# Antibody mutations against an AMP-binding enzyme C-terminal domain

The surface this antibody covers combines charged helices, a short stretch of strand, and a loop with both hydrophobic and basic side chains. It belongs to an AMP-binding enzyme C-terminal domain-containing protein, of which the sequence shown may be a single domain.

Target: MILSSGFNVYPREIDEVMYTHPKVLRACAVGVPDEKRGESVKLFIVLKPGATMTESEAIDYCKVRLSAYKVPKYVEFIDELPLTAIGKPDRKVLKQRELEKLKS

Starting antibody Fv: VH: EVQLVQSGAEVKKPGESLNISCKASGYSFTDHDIAWVRQLPGKGLEWMGIILLRISITRYSPSFQGQVTISADKSISTAYLQWRSLKASDSAVYYCARLRLTNRGFDLWGRGTLVTVSS VL: QSVLTQPPSVSGAPGQRVTISCAGSSSNIRAGDDVYWYQQLPGTAPKLLIYGNNERPSGVPDRFSGSKSGTSASLAITGLQAEDEADYYCQSDGSSPNDGLVFGTGTKVTVL

Structure prediction before any mutation:
């Protein structure tokens, strides 16, 4: 659960929206620190082979399908996600990587 | 109707092979995952492994790695659990269950396949 | 390997509240794994009662509630009814890299 501006945001809901996108292979939303909101949403996307998408396209796709406070503030496209033992995207590893970026 | 239909009960001897099936209907098979769960007589539930159908990856519980094979045929919306050589200790009920791409728990279960291995 | 420990049995009279504990560890529940709960009526397949620690699927009565704190999770059944007599299992979601999916040891609920 992500706590953004006092709202509870469930990252799985954002992922489910992105899985409906024909270009998306995998998606994983995480909370990252935000001075104004407490946390904000960052969405990681793995695209299907040969597909292209812009950050604006991903955000706009979410805007039509999610309440405004759930829409990702950031989108990052990556080649592969870290995985849990069951092969699902590992939110904890992604969040930890984002936190380590802030320490630099 | 959204359901998982498992193959019928099996009576087998030690050393025989077995392939049991789990056919999905009423939803897009490749948009979700299929796990297998064993229940030994009078015991609890044990996760055996999962096949992630969208990306064609299979993962096993450490206790079941090398003991069974999990596979699927996407063209007929069917997942499989296979033994090369059954043991008496494999006598159990085997469930297939759907896990959504995002983990909302096992929200759909087959009725189970009773496997009896006796000499 | 992590274990989710539940009491073997709990009991209550009709209308009472019972709780079922699910004791985990720092490597699963405290590490942020979500907890799920299943009901298994005698002779039937398991049924999902709670996902995401405290969320109910459509069709599950609100007398079933889940919570998670520290290294433990809990299922509460209020207004206990005869049809609640079943086995109940917690399950961690396998989001920790070390354990995969783990079911709890199971709890038989008896309605007196």

All structures and binding outcomes here come from computation, and none has been measured. Numbering runs sequentially along each chain and follows no antibody convention. Binder residues carry a heavy-chain or light-chain label, and unlabelled residues belong to the target.

Initially, heavy-chain CDR-H2 reaches Tyr19, Val24 and Leu25 and the loop at Ile86 and Gly87. CDR-H3 lies along the helix bearing Arg12 and Glu16, while light-chain carboxylates pair with Arg12 and Lys92. Each variant is built on and compared with the reference, the best design so far.

## Heavy-chain p.Ile57Leu and p.Asn103Asp

Heavy-chain Ile57, in CDR-H2, has no steady target contact, and heavy-chain Asn103, in CDR-H3, only grazes Arg12. The predicted effect is positive, and this variant becomes the reference.

The leucine brushes Gly87, the aspartate's backbone hydrogen-bonds to Lys88, and heavy-chain Arg100 gains a salt bridge with Glu16. Added negative charge plausibly suits this basic neighbourhood, although neither mutation is tested alone.

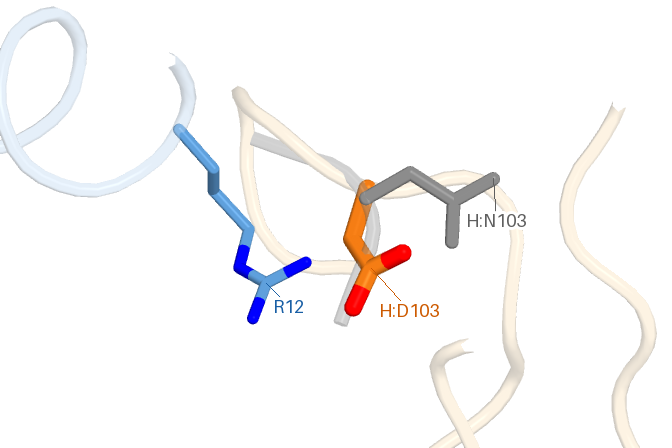
Heavy-chain p.Asn103Asp beside Arg12, with the old side chain gray, the new one orange and target residues blue. Each close-up shows one of several predicted models, with close polar atoms joined by dashes; the text follows the consensus of the predictions, so the two can differ.

## Heavy-chain p.Arg100Thr and light-chain p.Leu101Ile

Heavy-chain Arg100, in CDR-H3, pairs with Glu16 and bonds through its backbone to Lys88, but sits near the like-charged Arg12. Light-chain Leu101, in CDR-L3, rests against Ile86. Together the mutations have a positive predicted effect, and both enter the reference.

Threonine keeps the backbone bond, isoleucine keeps the Ile86 contact, and heavy-chain Asp103 now lies against Arg12. Relief of repulsion may outweigh the lost salt bridge.

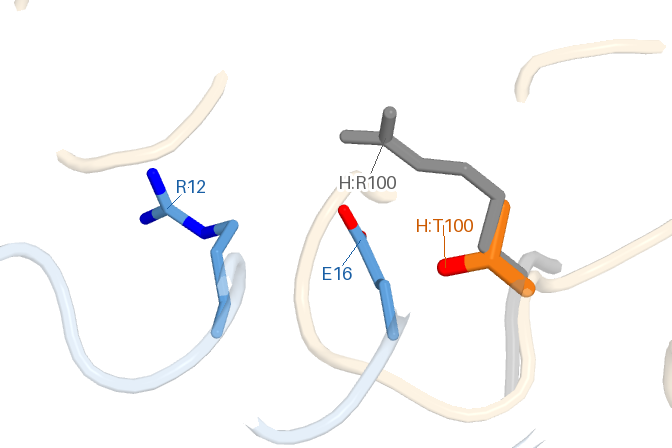
Heavy-chain p.Arg100Thr with Arg12 and Glu16.

## Heavy-chain p.Arg104Thr and light-chain p.Glu55Lys

Heavy-chain Arg104, in CDR-H3, lies against Arg12 and forms a salt bridge with Glu16. Light-chain Glu55, in CDR-L2, forms one with Arg12. Here the predicted effect is negative.

The threonine contacts Ile86 instead, and the lysine finds no stable partner. Losing two charge pairs on the same helix is the likely cost.

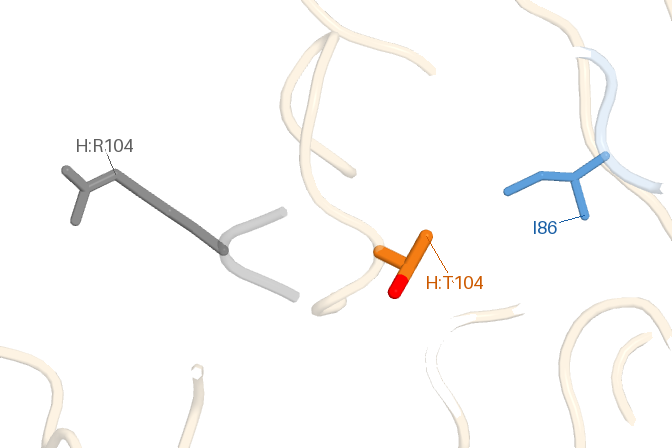
Heavy-chain p.Arg104Thr with Ile86, the old binder overlaid on the new pose.

## Heavy-chain p.Arg54Tyr and light-chain p.Ser95Thr

Heavy-chain Arg54, in CDR-H2, hydrogen-bonds to the backbones of Tyr19, Val24 and Leu25 and leans on Tyr19 and Leu25. Light-chain Ser95, in CDR-L3, skims Thr84, Asp90 and Lys92. The pair's predicted effect is negative.

Tyrosine preserves the packing but only the Val24 bond, and threonine has no steady contact. One hydroxyl probably cannot replace a guanidinium group, which donates several hydrogen bonds at once.

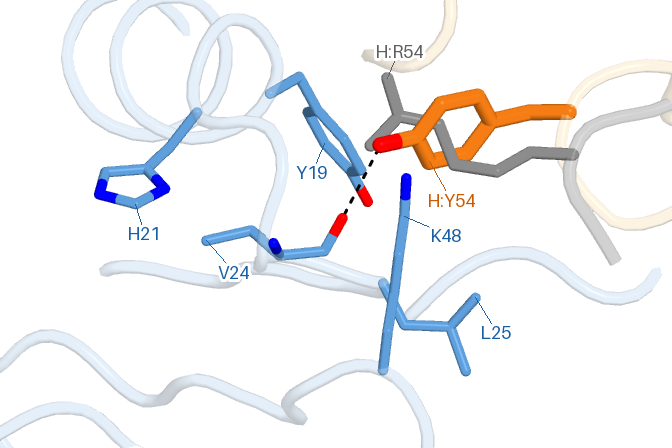
Heavy-chain p.Arg54Tyr with Tyr19, Val24 and Leu25.

## Heavy-chain p.Ile55Arg and p.Arg104Lys

Heavy-chain Ile55, in CDR-H2, covers Leu25 and Arg26, while heavy-chain Arg104 pairs with Glu16. A strongly negative effect is predicted.

The new arginine leaves Leu25 and puts positive charge beside Arg26. The lysine retains the Glu16 salt bridge, but heavy-chain Asp103 loses its own with Arg12. Repulsion at Arg26 may contribute, though the lysine could also be responsible.

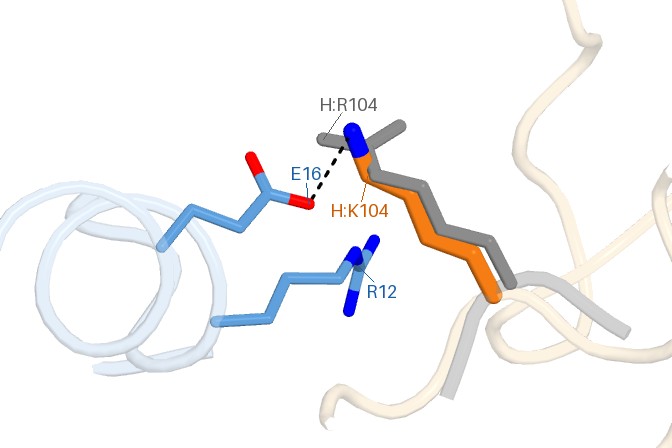
Heavy-chain p.Arg104Lys with Arg12 and Glu16.

## Heavy-chain p.Arg54Met and p.Ile55Gln

Heavy-chain Arg54 supplies the backbone bonds to Tyr19, Val24 and Leu25, and heavy-chain Ile55 sits against Leu25 and Arg26. The predicted effect is roughly neutral, so the reference stays.

Methionine makes only glancing contacts, and heavy-chain Asp103 loses Arg12. Glutamine, however, keeps the isoleucine's packing and hydrogen-bonds to the Leu25 backbone, possibly replacing part of what the arginine provides.

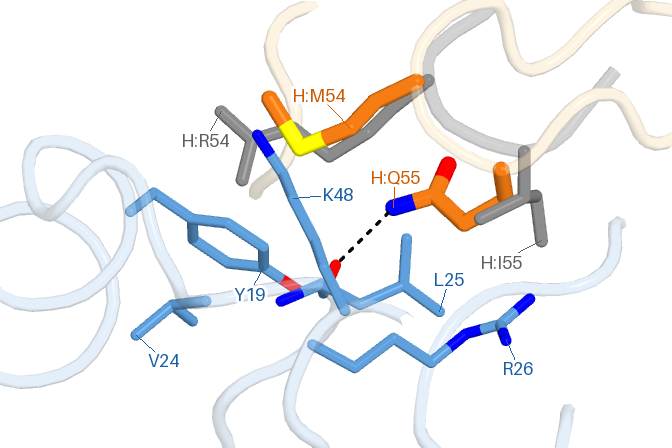
Heavy-chain p.Arg54Met and p.Ile55Gln with Tyr19, Val24, Leu25 and Arg26.

## Light-chain p.Glu55Asp and p.Ser95Tyr

Light-chain Glu55 pairs with Arg12, and light-chain Ser95 lightly meets Thr84, Asp90 and Lys92. For this variant the predicted effect is strongly negative.

Neither new residue holds a target contact, and heavy-chain Asp103 also parts from Arg12. Aspartate has the same charge as glutamate but is one carbon shorter, so it may simply fail to reach. The tyrosine's share is unknown.

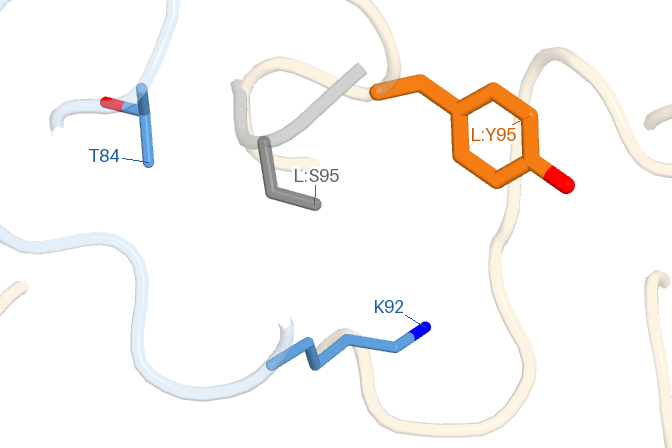
Light-chain p.Ser95Tyr with Thr84 and Lys92.

## Heavy-chain p.Leu52Met and p.Arg104Lys

Heavy-chain Leu52, in CDR-H2, lies over Gly87 and Lys88, and heavy-chain Arg104 over Arg12 and Glu16. Changing both gives a large negative predicted effect.

Methionine shifts to Ile86 and Gly87. Lysine still pairs with Glu16 but no longer packs against it, and heavy-chain Asp103 loses Arg12. Both variants containing this lysine fare badly, hinting that arginine's shape matters, although each carries a second mutation.

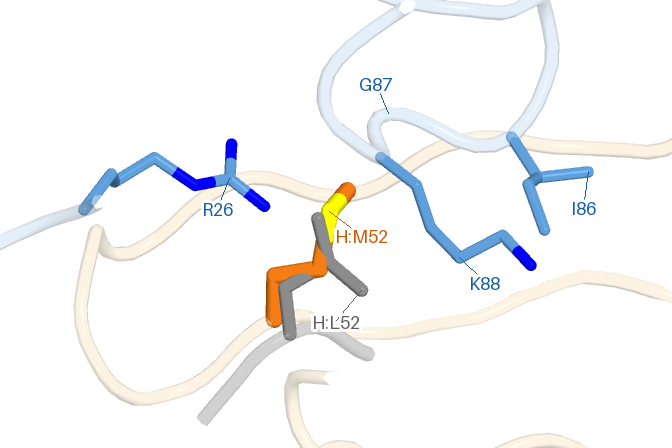
Heavy-chain p.Leu52Met with Ile86, Gly87 and Lys88.

## Heavy-chain p.Arg54Lys and light-chain p.Ser95Ala

Heavy-chain Arg54 bonds to the target backbone at Tyr19, Val24 and Leu25, whereas light-chain Ser95 just brushes Thr84, Asp90 and Lys92. The effect is predicted to be strongly negative.

Lysine keeps only the Leu25 packing, while alanine still grazes Asp90 and Lys92. Positive charge alone seems unable to reproduce arginine's hydrogen-bond geometry.

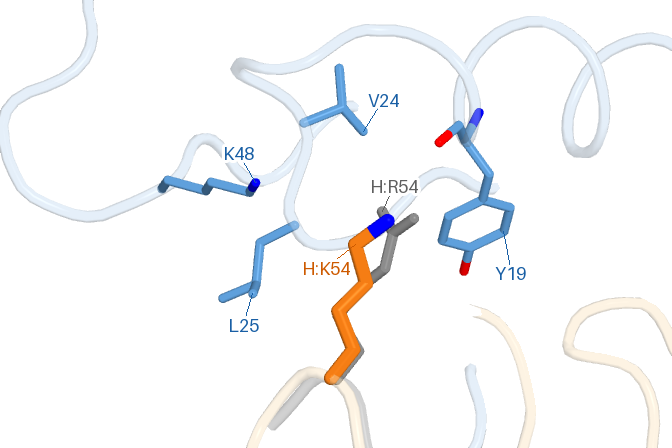
Heavy-chain p.Arg54Lys with Tyr19, Val24 and Leu25.

## Heavy-chain p.Leu52His and light-chain p.Ser96Arg

Heavy-chain Leu52 contacts Gly87 and Lys88, and light-chain Ser96, in CDR-L3, is in faint contact with Ala85. Their replacement has a negative predicted effect.

Histidine keeps Gly87 and bonds to the Ile86 backbone, while arginine still only skims Ala85. Heavy-chain Asp103 swaps Arg12 for Lys88. The new polar contacts apparently fail to repay the lost packing and added positive charge.

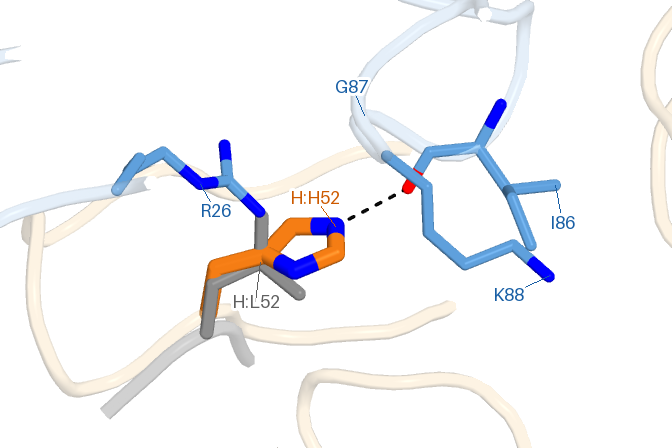
Heavy-chain p.Leu52His with Ile86, Gly87 and Lys88.

## Heavy-chain p.Arg54Glu and light-chain p.Tyr51Val

Heavy-chain Arg54 grips the backbone from Tyr19 to Leu25, and light-chain Tyr51, a framework residue, rests on Arg12. The predicted effect is strongly negative.

The complex cannot be modelled reliably, so new contacts are unknown. Chemically, a carboxylate cannot donate hydrogen bonds to backbone carbonyls, and valine offers Arg12 much less surface than a ring does.

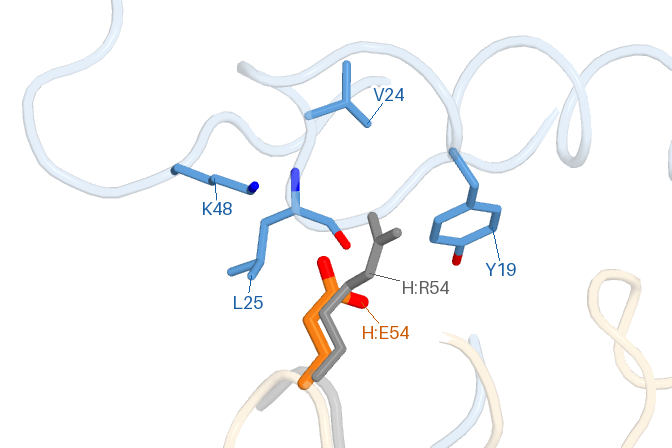
Heavy-chain p.Arg54Glu overlaid on the earlier pose, with Tyr19, Val24 and Leu25.

## Heavy-chain p.Arg54Met

Heavy-chain Arg54, with its bonds to Tyr19, Val24 and Leu25, now changes alone. The predicted effect is negative.

Methionine touches Leu25 but forms none of those bonds, and heavy-chain Asp103 loses Arg12. Since the same mutation is about neutral alongside heavy-chain p.Ile55Gln, the glutamine appears to compensate, probably through its bond to Leu25.

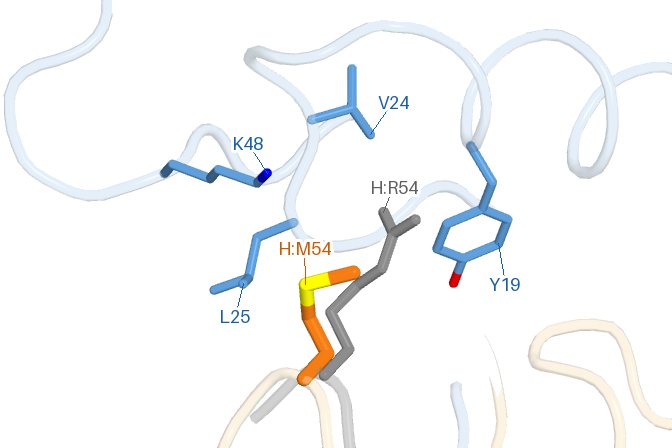
Heavy-chain p.Arg54Met with Tyr19, Val24 and Leu25.

## Heavy-chain p.Leu101Tyr and light-chain p.Gly32Val

Heavy-chain Leu101, in CDR-H3, lies against Tyr19 and bonds through its backbone to Lys88. Light-chain Gly32, in CDR-L1, grazes Lys92. Enlarging both yields a negative predicted effect.

Tyrosine keeps the Tyr19 contact without the Lys88 bond, valine meets Lys92, and heavy-chain Asp103 loses Arg12. The extra bulk may shift the loops.

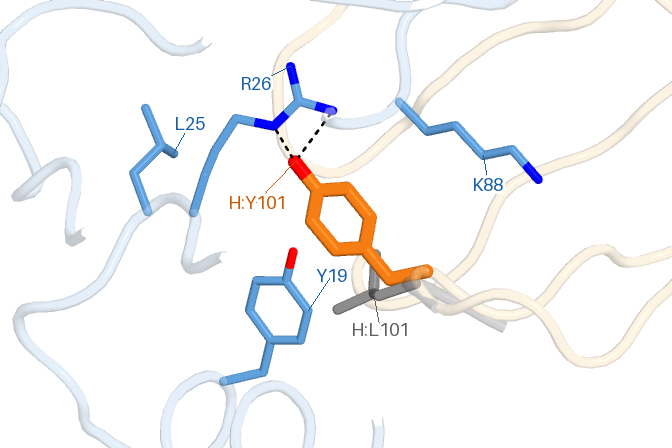
Heavy-chain p.Leu101Tyr with Tyr19 and Lys88.

## Heavy-chain p.Thr102Arg

Heavy-chain Thr102, in CDR-H3, hydrogen-bonds to Glu16 and nestles against Glu16 and Tyr19. This single mutation's predicted effect is strongly negative.

Arginine gains a Glu16 salt bridge and a backbone bond to Arg12 but gives up the packing. Elsewhere, heavy-chain Arg54 loses Val24, heavy-chain Ile55 loses Leu25 and heavy-chain Thr100 loses Lys88. The long side chain probably displaces the binder, so one new salt bridge comes at a wide cost.

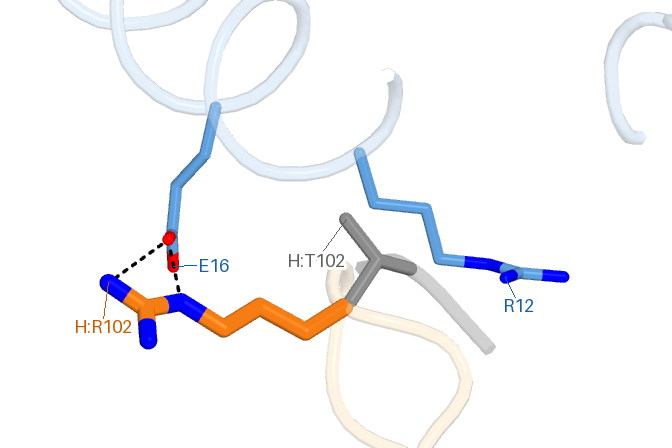
Heavy-chain p.Thr102Arg with Arg12 and Glu16, the old binder overlaid on the new pose.

## Heavy-chain p.Arg59His

Heavy-chain Arg59, in CDR-H2, hydrogen-bonds to the backbones of Thr84 and Ala85 and leans on Ile86. With histidine, the predicted effect is strongly negative.

No trustworthy binding arrangement emerges. Histidine is shorter and usually uncharged, so it presumably cannot hold the target loop in the same way.

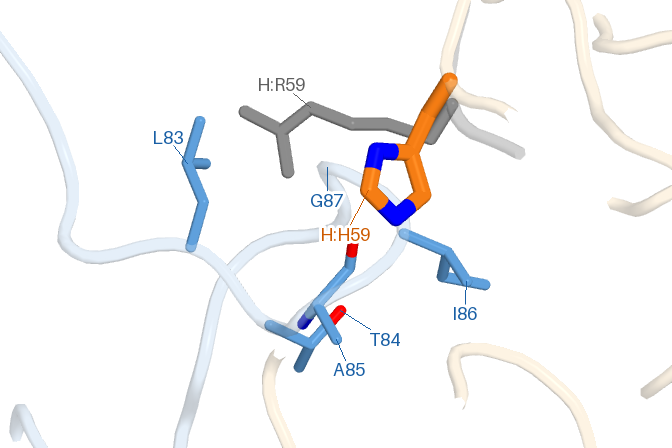
Heavy-chain p.Arg59His with Thr84, Ala85 and Ile86.

## Heavy-chain p.Ile50Asp and p.Arg54Met

Heavy-chain Ile50, in CDR-H2, lightly touches Ile86 and Lys88, while heavy-chain Arg54 bonds to Tyr19, Val24 and Leu25. The combination has a large negative predicted effect.

Again the binder's placement is too uncertain to read contacts. The methionine alone does less harm, which implicates the aspartate, perhaps because it buries a charge beside hydrophobic Ile86.

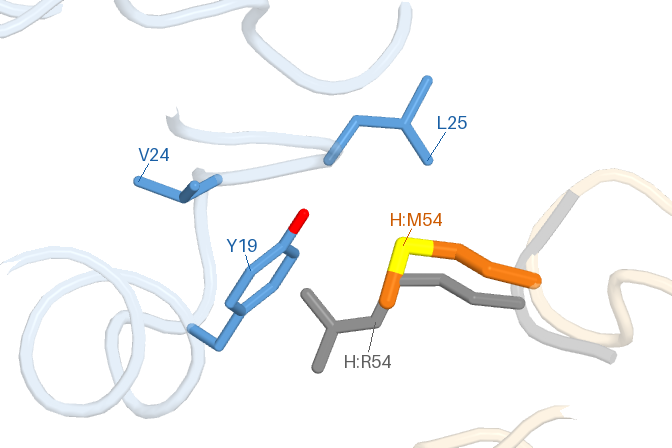
Heavy-chain p.Arg54Met overlaid on the earlier pose, with Tyr19, Val24 and Leu25.

## Heavy-chain p.Phe106Ser

Heavy-chain Phe106, in CDR-H3, makes no steady contact with the target. The predicted effect is positive, and the serine joins the reference.

Serine makes no steady contact either, and heavy-chain Leu99 and heavy-chain Leu101 lose contacts with Lys88. The contacts do not explain the gain, though an indirect change in loop shape is possible.

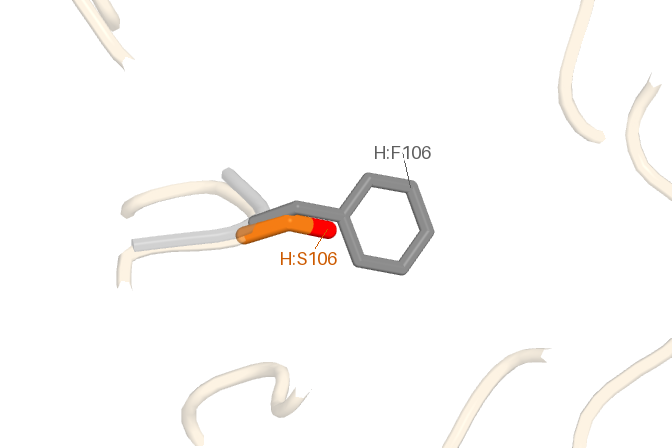
Heavy-chain p.Phe106Ser, with no target residue close enough to draw.

## Heavy-chain p.Asp103Ala and light-chain p.Gly32Phe

In the current reference, heavy-chain Asp103 forms salt bridges with Arg12 and Arg91, and the backbone of light-chain Gly32 bonds to Lys92. Replacing them has a negative predicted effect.

Alanine offers only a backbone bond to Lys88, and phenylalanine has no lasting contact. The lost charge pairs and the lost Lys92 bond may both contribute.

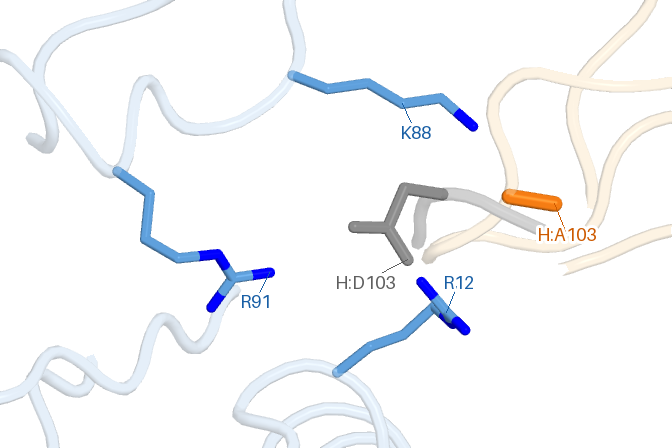
Heavy-chain p.Asp103Ala with Arg12, Lys88 and Arg91.

## The resulting design

The best design carries heavy-chain p.Ile57Leu, p.Arg100Thr, p.Asn103Asp and p.Phe106Ser, plus light-chain p.Leu101Ile. It is predicted to bind far better than the start, with a confidently modelled interface.

Final antibody Fv: VH: EVQLVQSGAEVKKPGESLNISCKASGYSFTDHDIAWVRQLPGKGLEWMGIILLRISLTRYSPSFQGQVTISADKSISTAYLQWRSLKASDSAVYYCARLTLTDRGSDLWGRGTLVTVSS VL: QSVLTQPPSVSGAPGQRVTISCAGSSSNIRAGDDVYWYQQLPGTAPKLLIYGNNERPSGVPDRFSGSKSGTSASLAITGLQAEDEADYYCQSDGSSPNDGIVFGTGTKVTVL

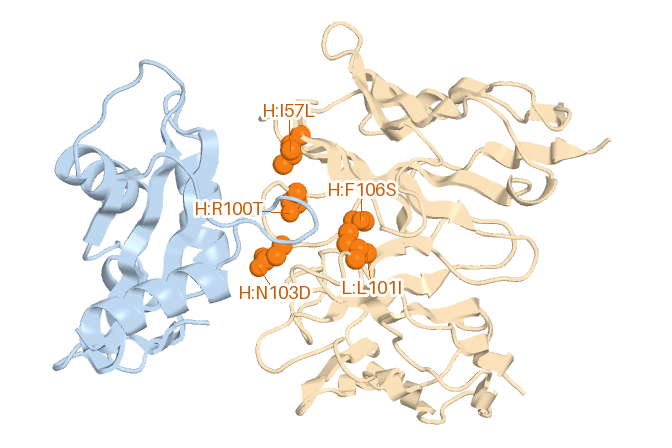
The whole final complex, with the target pale blue, the binder pale orange and side chains that differ from the start as orange spheres.

## What this target wants from a binder

The predictions favor carboxylates facing the target's basic residues. Heavy-chain Asp103, light-chain Asp34 and light-chain Glu55 surround Arg12, supported by the ring of light-chain Tyr51. Heavy-chain Asp33 pairs with Lys88, and light-chain Asp33 with Lys92. Several of these are never varied, so their value is inferred from contacts alone.

Arginine is favored at heavy-chain positions 54 and 59, where it can bond to exposed target backbone, and apparently at heavy-chain position 104, opposite Glu16. Heavy-chain position 102 suits a small hydroxyl-bearing side chain between Glu16 and Tyr19. Nonpolar side chains suit the Ile86 and Gly87 loop, as heavy-chain Trp47, Ile50 and Leu52 and light-chain Ile101 illustrate. Heavy-chain Leu101 covers Tyr19, and heavy-chain Ile55 covers Leu25.

The predictions argue against bulk at heavy-chain position 102 and against removing backbone hydrogen bonds without replacing them. Paired mutations also caution against charge beside Ile86, new positive charge near Arg12 or Arg26, and assuming that lysine can stand in for arginine or aspartate for glutamate.